Student: The target is the MepB protein from the Terrabacteria group: MKSINIIKLVFPDFEVIQYDNQNDLYEGFVFVSNSFKYRSRLAKKTPKKEGYFVTFWEKIDGINHPYNKEDTCDYFIILVIDEENKGYFKIPKKDLIEKGIVKSETQKGKMGMRVYPSWNLGLLNKEASKTQKWQLEYFYNL

The starting nanobody, numbered sequentially along its chain, is: QVQLQESGGGLVQAGGSLRLSCAASGSTFGIDIMGWYRQAPGKQREFVAISQGPFINYAGSVKGRFTISRDNAKNTVYLQMNSLEPEDTAVYYCNVLLKLQQYWGQGTQVTVSA

This is the structural model for those sequences.
């Protein structure tokens, strides 16, 4: 798993507590570092659209569901590796609830999302540009 | 491409304090991740502290006693070590992670006497 070796460089004290087998393509796993719990995914480049795509869902009784506010992770990590360009988003669960990505009483949640790192310059899609603006508040270069 | 120079090591009595410094030079553009590791004789190098922007993390054995800080204008990272114990005796290494490549300093000896 490529992402786990990179995460260890940033969180050297990490302990993996779970692998998300249903998200194998996106290298899903959960780790603890410094008493915080993180859910990690590796985003994927898609040839016909700007940015990168990542899935965030769990399977319950054979059915895929968005993660909900009762999820125990404190942070969601979205790693992006694209040749020379590398970085990650570290987003508190609370903020993902506010953005409607994590399910709550007022939000349906989402099965995945697109992310736009700092190197995605001059986005042509208006929705993509709006999304990048808030996402960059959580972005760290590697 | 990145050169790291540690300073501030030495001999100190148990319960004492030391402050380590590490200055980065060379191709330093884009450095965001700086940290400290240590290696005692006969042991593997172990993680001590890491800083990336406002994100700070410590090894459990030093949490509450050691503080990492930075002066970005000087490309310098510090390690304030308080309440030192003989078990903290080690060579302390400055570390920078840039484009997934780790850069290391030469190390500075810290010796804590009983």
């Amino acid at each position: 798993m490529k992402s786990i070796n990179i995460i260890k460089l940033v969180f050297p004290d990490f302990e993996v507590i779970q692998y998300d087998n249903q998200n194998d393509l996106y290298e899903g796993f959960v780790f603890v570092s410094n008493s915080f719990k993180y859910r990690s995914r590796l985003a994927k480049k898609t040839p016909k659209k700007e940015g990168y795509f990542v899935t965030f869902w769990e399977k319950i009784d054979g059915i895929n569901h968005p993660y909900n506010k009762e999820d125990t992770c404190d942070y969601f990590i979205i790693l992006v590796i694209d040749e020379e360009n590398k970085g990650y988003f570290k987003i508190p669960k609370k903020d993902l609830i506010e953005k409607g990505i994590v399910k709550s009483e007022t939000q349906k949640g989402k099965m995945g999302m697109r992310v736009y790192p700092s190197w995605n310059l001059g986005l042509l899609n208006k929705e993509a540009s709006k999304t990048q603006k808030w996402q960059l508040e959580y972005f760290y270069n590697l | 491409q990145v050169q790291l120079q540690e300073s501030g090591g030495g001999l100190v009595q148990a319960g004492g304090s030391l402050r380590l410094s590490c200055a980065a030079s060379g191709s330093t553009f884009g450095i965001d991740i700086m940290g400290w590791y240590r290696q005692a004789p006969g042991k593997q190098r172990e993680f001590v502290a890491i800083s990336q922007g406002p994100f700070i993390n410590y090894a459990g054995s030093v949490k509450g006693r050691f503080t990492i800080s930075r002066d970005n204008a000087k490309n310098t990272v510090y390690l304030q070590m308080n309440s030192l114990e003989p078990e903290d005796t080690a060579v302390y290494y400055c570390n920078v992670l840039l484009k997934l490549q780790q850069y290391w300093g030469q190390g500075t000896q810290v010796t804590v006497s009983a």

Tutor: All structures and outcomes here come from computer predictions, not experiments.

Student: What does Asn57Ser do in the binder's CDR2?

Tutor: The modelled interaction gets weaker. Asn57 hydrogen-bonds to the target's Asp13 and Ser33 and rests against Asn34. Serine only grazes Asp13 and Asn34, probably because it is too short to make those bonds. The starting sequence remains the working design.

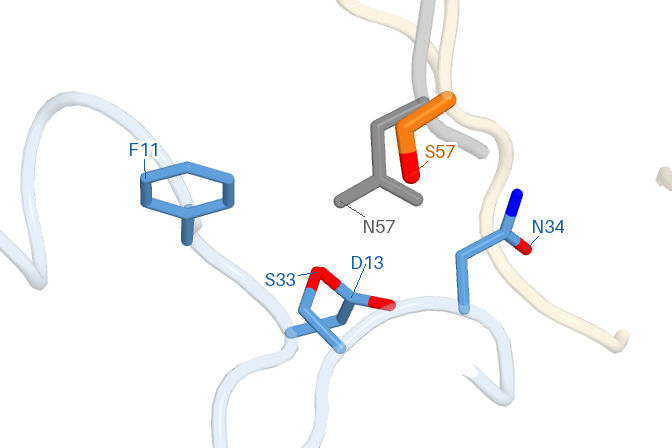
Asn57Ser near the target's Asp13, Ser33 and Asn34, with the old side chain gray, the new one orange and target residues blue. Each close-up shows one of several predicted models, with close polar atoms joined by dashes; only those that persist from model to model count as bonds in the text.

Student: And Asn57Asp?

Tutor: This mutant is a far poorer predicted binder, with no reliable placement on the target. Aspartate matches asparagine in size, but it cannot donate a hydrogen bond and would put a negative charge beside the target's Asp13. Repulsion is a likely cause. Asn57 stays.

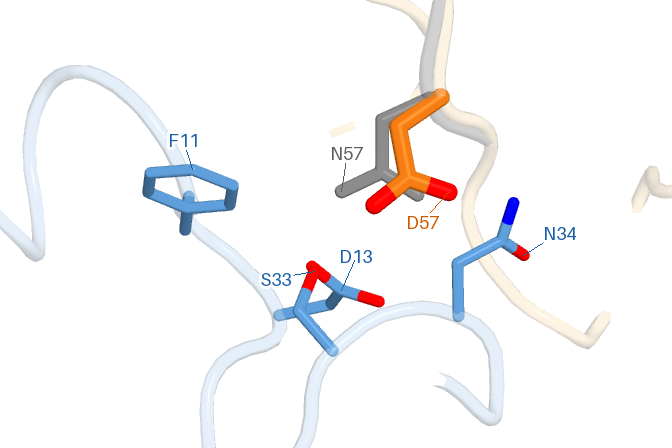
Asn57Asp, laid onto the earlier design's pose, near the target's Asp13, Ser33 and Asn34.

Student: What about Phe55Val, in the same loop?

Tutor: The modelled interaction weakens sharply, and the binder's position becomes uncertain. Phe55 lies against the target's Lys90, whose long hydrocarbon stem can pair well with a flat ring. A short, branched valine may be a poor substitute there, so Phe55 is kept.

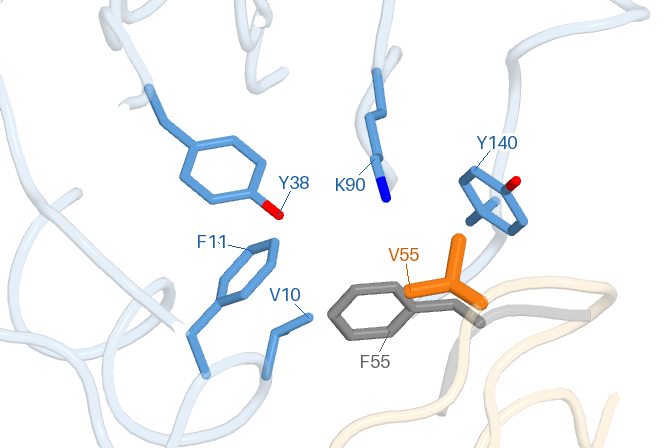
Phe55Val with the target's Val10, Phe11, Lys90 and Tyr140.

Student: How does Gln52His fare, also in CDR2?

Tutor: It gives a better predicted binder and becomes the working design. Both side chains hydrogen-bond to the target's Tyr88 and the backbone of Asn141, and both sit against Tyr88 and Tyr140. Elsewhere, the binder's Asn57 loses its packing against target Asn34. These contacts don't explain the gain, though a rigid ring may fit beside the tyrosines better than a flexible amide.

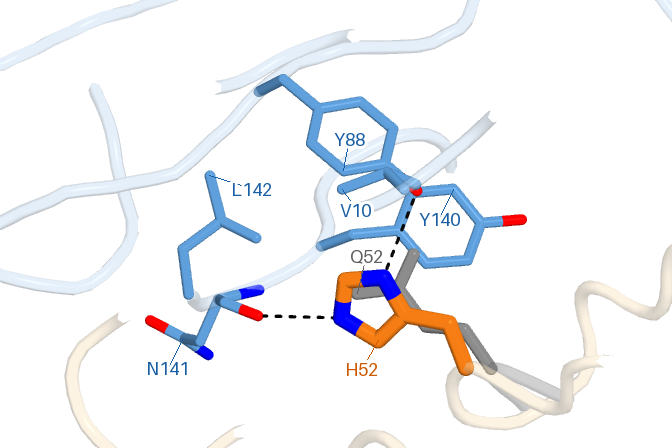
Gln52His with the target's Tyr88, Tyr140 and Asn141.

Student: What happens with Asp32Asn and Ile33Val together, in CDR1?

Tutor: The modelled interaction gets stronger, and both changes join the working design. Asp32 only brushes the target's Asn141, whereas Asn32 settles against it. Ile33 grazes target Val10 and Leu142, and Val33 grazes just Leu142. The binder's Ile50 and Phe55 now reach Val10, and His52 reaches Leu142. Removing a charge and trimming a side chain may let the surfaces close up, but neither change can be credited alone.

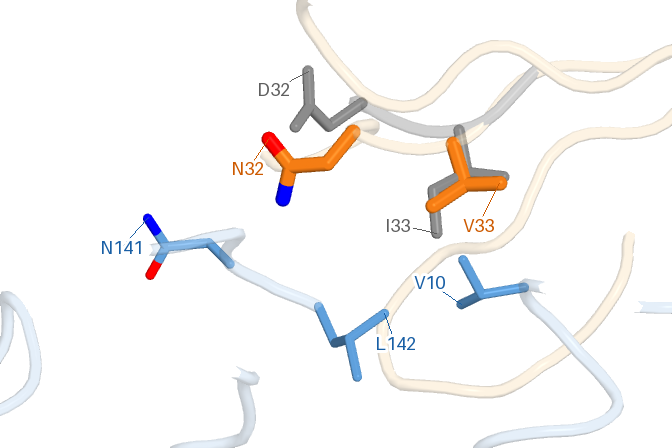
Asp32Asn and Ile33Val with the target's Val10, Asn141 and Leu142.

Student: What does Phe55Ser do to that design?

Tutor: It makes a poorer predicted binder, so Phe55 stays. The ring now touches the target's Val10, Phe11, Lys90 and Tyr140, and serine replaces all that with a hydrogen bond to Lys90. The binder's His52 trades its packing on Tyr88 and Tyr140 for Val10 and Phe11, while Asn32 loses target Asn141. The ring seems both to cover a hydrophobic patch and to steady its neighbours.

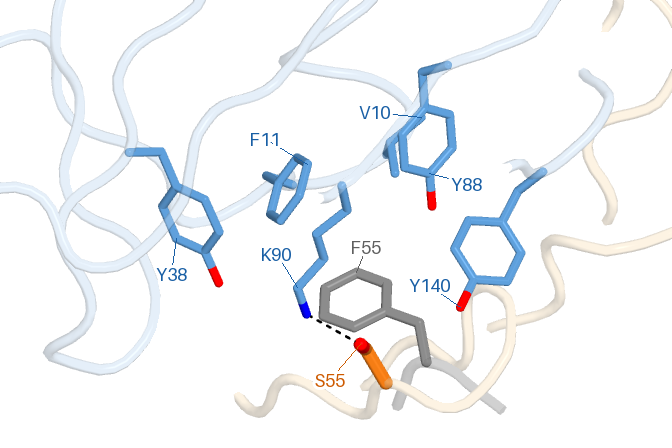
Phe55Ser with the target's Val10, Phe11, Lys90 and Tyr140.

Student: And Val33Tyr in CDR1?

Tutor: The modelled interaction gets much weaker. Valine hardly meets the target, while tyrosine hydrogen-bonds to the backbone of its Leu9 and presses on Val10. But the binder's Asn32, Ile50 and His52 lose their contacts with Asn141, Val10 and Leu142 respectively. The large ring may prop the surfaces apart, costing more than it adds. Val33 remains.

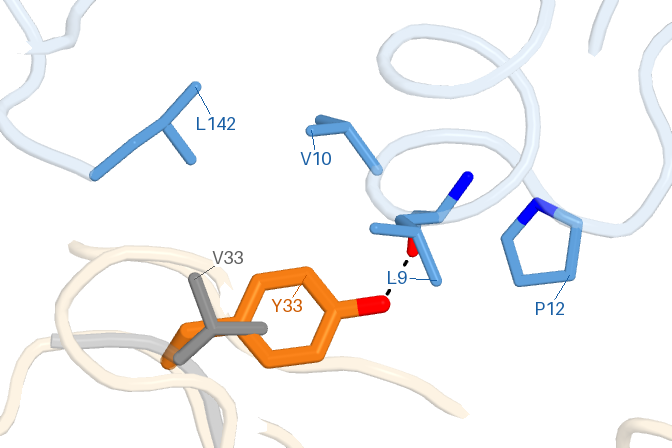
Val33Tyr with the target's Leu9, Val10 and Leu142.

Student: What if His52Gln restores the original residue?

Tutor: The mutant is a much poorer predicted binder, and His52 is retained. Glutamine keeps the hydrogen bonds to the target's Tyr88 and Asn141 backbone but lacks histidine's contact with Leu142. The binder's Lys63 also comes away from target Asn34, and Leu100 from Leu9. Those hydrogen bonds are apparently not enough, and the ring's shape probably matters.

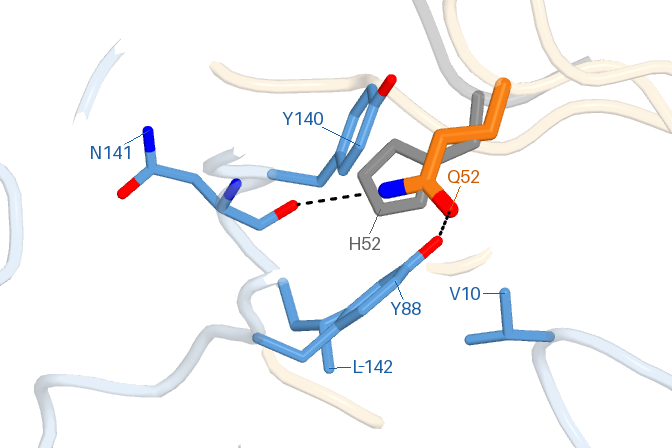
His52Gln with the target's Tyr88, Tyr140, Asn141 and Leu142.

Student: Over in CDR3, what about Gln102Ser?

Tutor: That weakens the modelled interaction. Gln102 leans on Leu9 in a target helix, while serine makes no lasting contact. Although glutamine has a polar tip, its carbon stem can cover part of a leucine, and serine probably lacks the reach. The working design keeps Gln102.

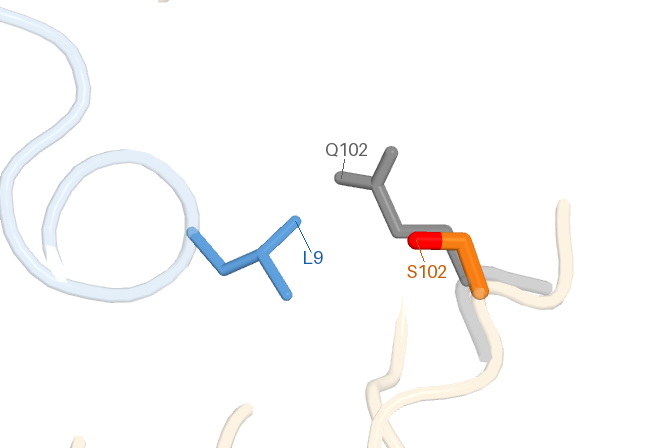
Gln102Ser beside the target's Leu9.

Student: How do Phe55Ser and Ile56Asn behave as a pair?

Tutor: Together they make a poorer predicted binder, and neither is kept. Ser55 again swaps the ring's broad packing for a hydrogen bond to the target's Lys90. Ile56 has no stable contact, and Asn56 merely skims target Asn34. The binder's His52 gains Val10 but loses Leu142, and Leu100 loses Leu9. Since Phe55Ser is unfavorable alone, the missing ring could account for the result.

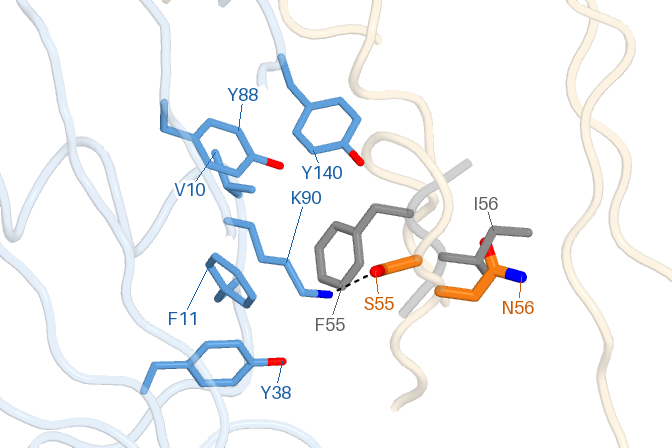
Phe55Ser and Ile56Asn with the target's Val10, Phe11, Lys90 and Tyr140.

Student: What does His52Met give?

Tutor: A far weaker modelled interaction, with no dependable binding arrangement. Methionine is hydrophobic and flexible. It offers neither a flat ring nor histidine's hydrogen bonds to the target's Tyr88 and Asn141 backbone, and losing both may be the problem. His52 stays.

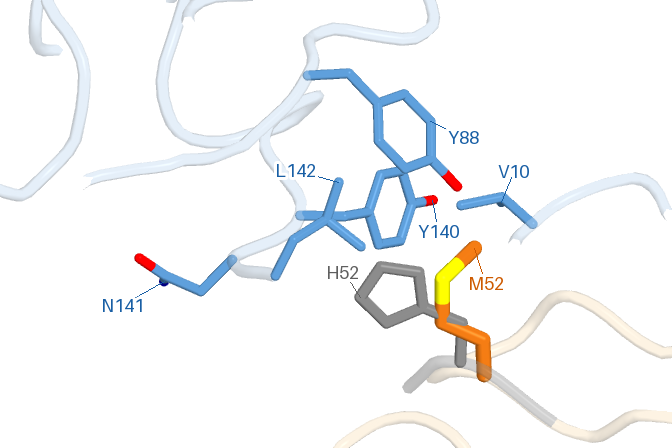
His52Met with the target's Tyr88, Tyr140, Asn141 and Leu142.

Student: Then what about Asn57His?

Tutor: Predicted binding gets weaker. In the working design, Asn57 hydrogen-bonds to the target's Asp13, Ser33 and Asn34. Histidine keeps the bonds to Asp13 and Ser33 but only rests against Asn34, which also loses contact with the binder's Lys63. The stiff ring may fit this polar site less well, so Asn57 remains.

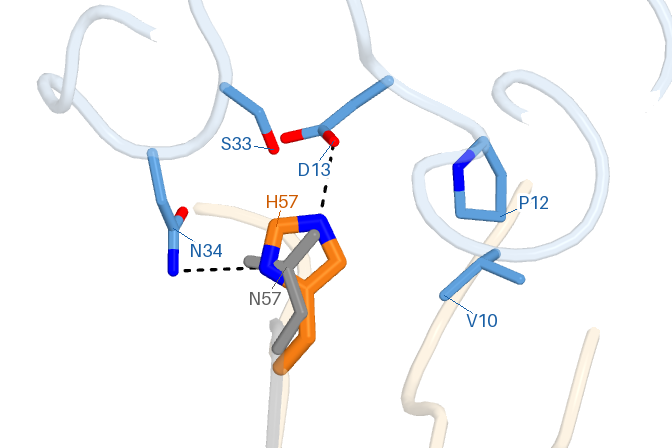
Asn57His with the target's Asp13, Ser33 and Asn34.

Student: And Pro54Ser combined with Asn57Lys?

Tutor: The modelled interaction is about the same, so the working design is unchanged. Lys57 forms a salt bridge with the target's Asp13, hydrogen-bonds to Ser33 and Asn34, and lies against Phe11. The binder's Tyr58 backbone gains a bond to Asn34 as Lys63 leaves it. Meanwhile, Pro54's packing on target Tyr140 fades to a light touch with serine. A gain may offset a loss, but this mutant cannot separate them.

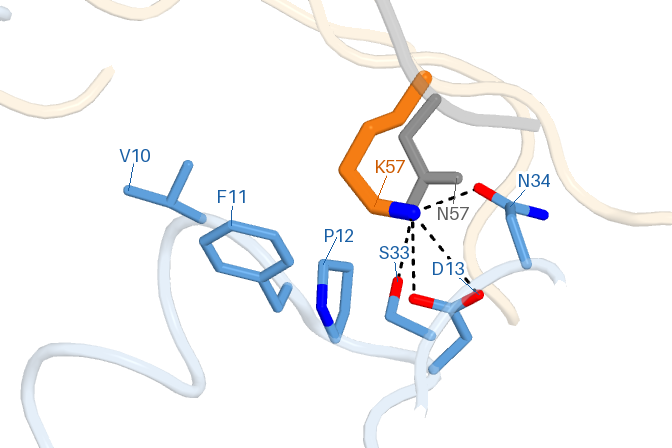
Asn57Lys with the target's Phe11, Asp13, Ser33 and Asn34.

Student: What comes of Phe55Leu with Leu100Phe, in CDR2 and CDR3?

Tutor: A much poorer predicted binder, so both are dropped. Leu55 keeps the target's Lys90 and Tyr140 and adds Tyr88, but gives up Val10 and Phe11. Phe100 keeps target Ile6, Lys86 and Leu142 but loses Leu9. Both changes stay hydrophobic, yet both uncover part of the stretch from Leu9 to Phe11, which suggests that shape matters. Their separate costs are unknown.

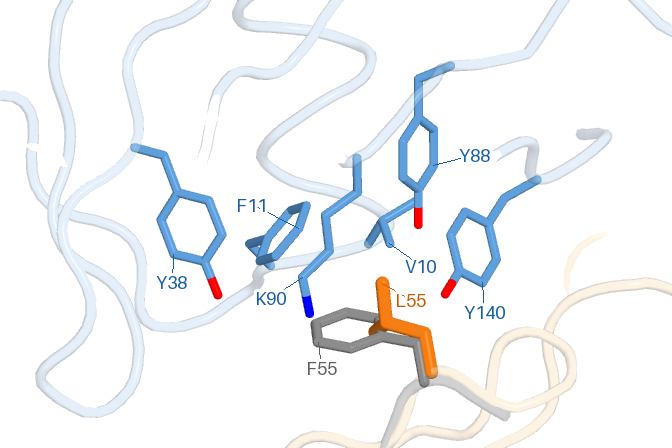
Phe55Leu with the target's Val10, Phe11, Tyr88, Lys90 and Tyr140.

Student: What about Leu97Phe in CDR3?

Tutor: The modelled interaction becomes far weaker, and the complex can no longer be placed with confidence. Leu97 sits against the target's Leu9, as do the binder's Leu100 and Gln102. A bigger, rigid ring may crowd that cluster. Leu97 is retained.

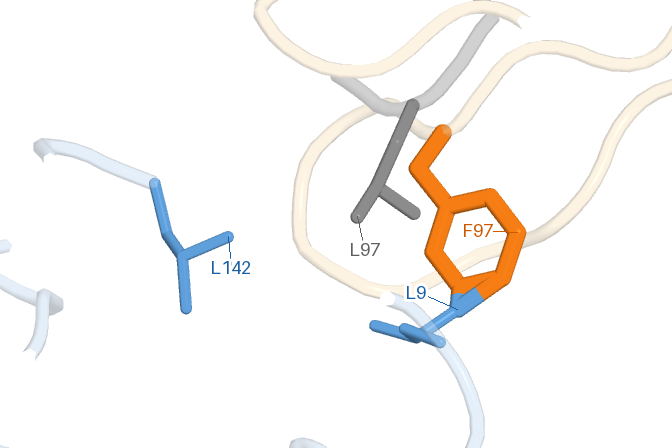
Leu97Phe with the target's Leu9 and Leu142.

Student: How does Pro54Arg turn out, in CDR2?

Tutor: It strengthens the modelled interaction and enters the working design. Proline rests on the target's Tyr140, while arginine reaches out to hydrogen-bond with the backbone of Glu137. Its long side chain suits donating to a backbone carbonyl. Positive charge near a glutamate might also help, though the contact seen is not a salt bridge.

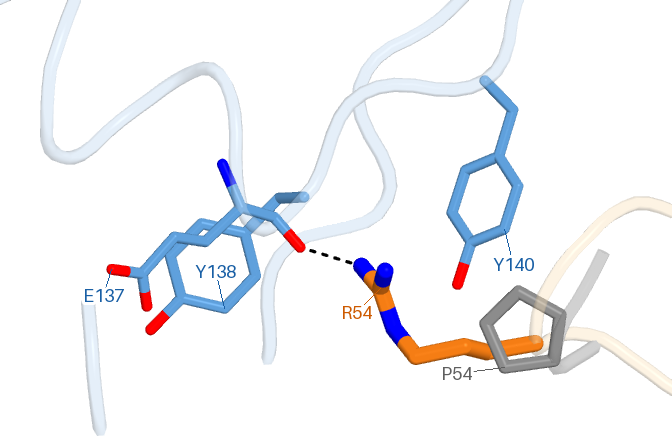
Pro54Arg with the target's Glu137, Tyr138 and Tyr140.

Student: With Arg54 in place, what does His52Val do?

Tutor: The mutant is a poorer predicted binder, so His52 stays. Valine packs against the target's Val10, Tyr88 and Tyr140, but loses Leu142 and the hydrogen bonds to Tyr88 and Asn141. The binder's Val33 gains Val10 while Phe55 loses it, and Asn32 loses Asn141. Valine costs less than glutamine or methionine did, although on a different background. Histidine's combination of ring and polar atoms seems the best fit.

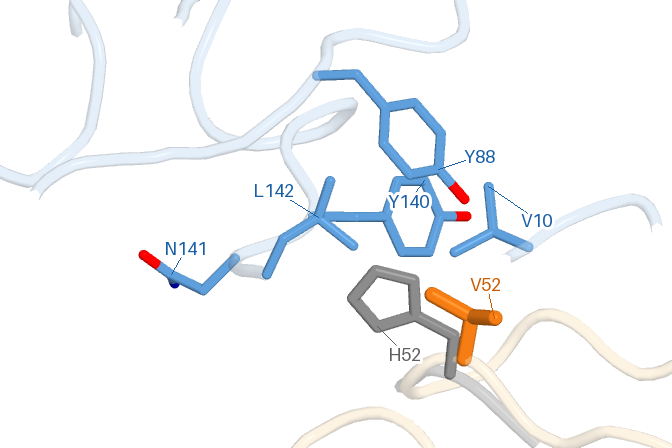
His52Val with the target's Val10, Tyr88, Tyr140, Asn141 and Leu142.

Student: And Ile50Phe in CDR2?

Tutor: Predicted binding weakens greatly, and Ile50 is kept. Both side chains touch the target's Val10 and Pro12, but with Phe50 the binder's Phe55 loses Val10. Crowding is plausible, though that small shift hardly explains so large a drop.

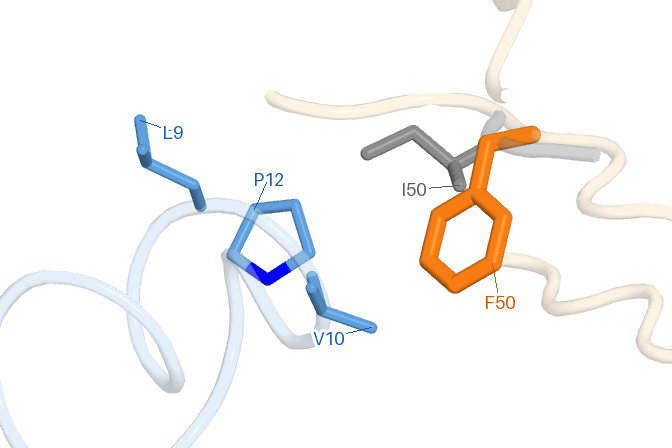
Ile50Phe with the target's Leu9, Val10 and Pro12.

Student: Which design is best overall?

Tutor: The one carrying Asp32Asn, Ile33Val, Gln52His and Pro54Arg. It is a far better predicted binder than the start, and its interface is modelled with confidence: QVQLQESGGGLVQAGGSLRLSCAASGSTFGINVMGWYRQAPGKQREFVAISHGRFINYAGSVKGRFTISRDNAKNTVYLQMNSLEPEDTAVYYCNVLLKLQQYWGQGTQVTVSA

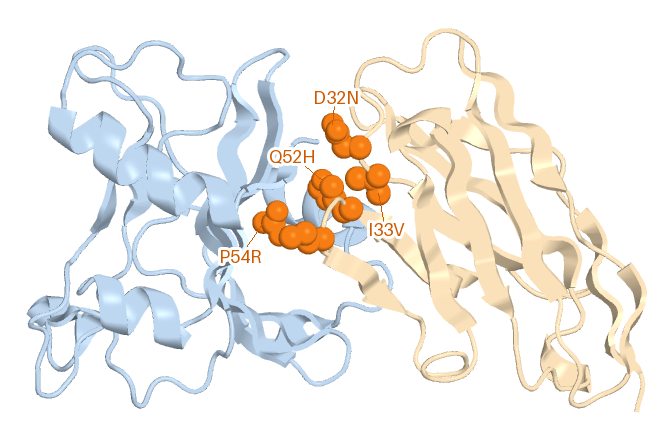
The whole final complex, with the target pale blue, the binder pale orange and side chains that differ from the start as orange spheres.

Student: So what does this target want from a binder?

Tutor: The predictions favor closely fitted hydrophobic cover for the target's Leu9 to Pro12, with polar contacts around it. The binder's Leu97, Leu100 and Gln102 cover Leu9, and Ile50 covers Val10 and Pro12. Framework Tyr37 and Phe47 also meet Pro12, though neither is varied here. An aromatic ring at 55 spans the target's Val10, Phe11, Lys90 and Tyr140.

At binder position 52, they favor histidine, which both packs and hydrogen-bonds around target Tyr88, Tyr140, Asn141 and Leu142. Position 57 suits a hydrogen-bond donor that fits beside target Asp13 and Asn34, with asparagine the best supported. Arginine at 54 reaches the Glu137 backbone, and neutral Asn32 with small Val33 is favored as a pair.

They disfavor negative charge at 57, shortening 55, 57 or 102, and bulky aromatic rings at 33, 50 or 97. A new contact is no guarantee of stronger predicted binding, especially when neighbouring residues lose theirs.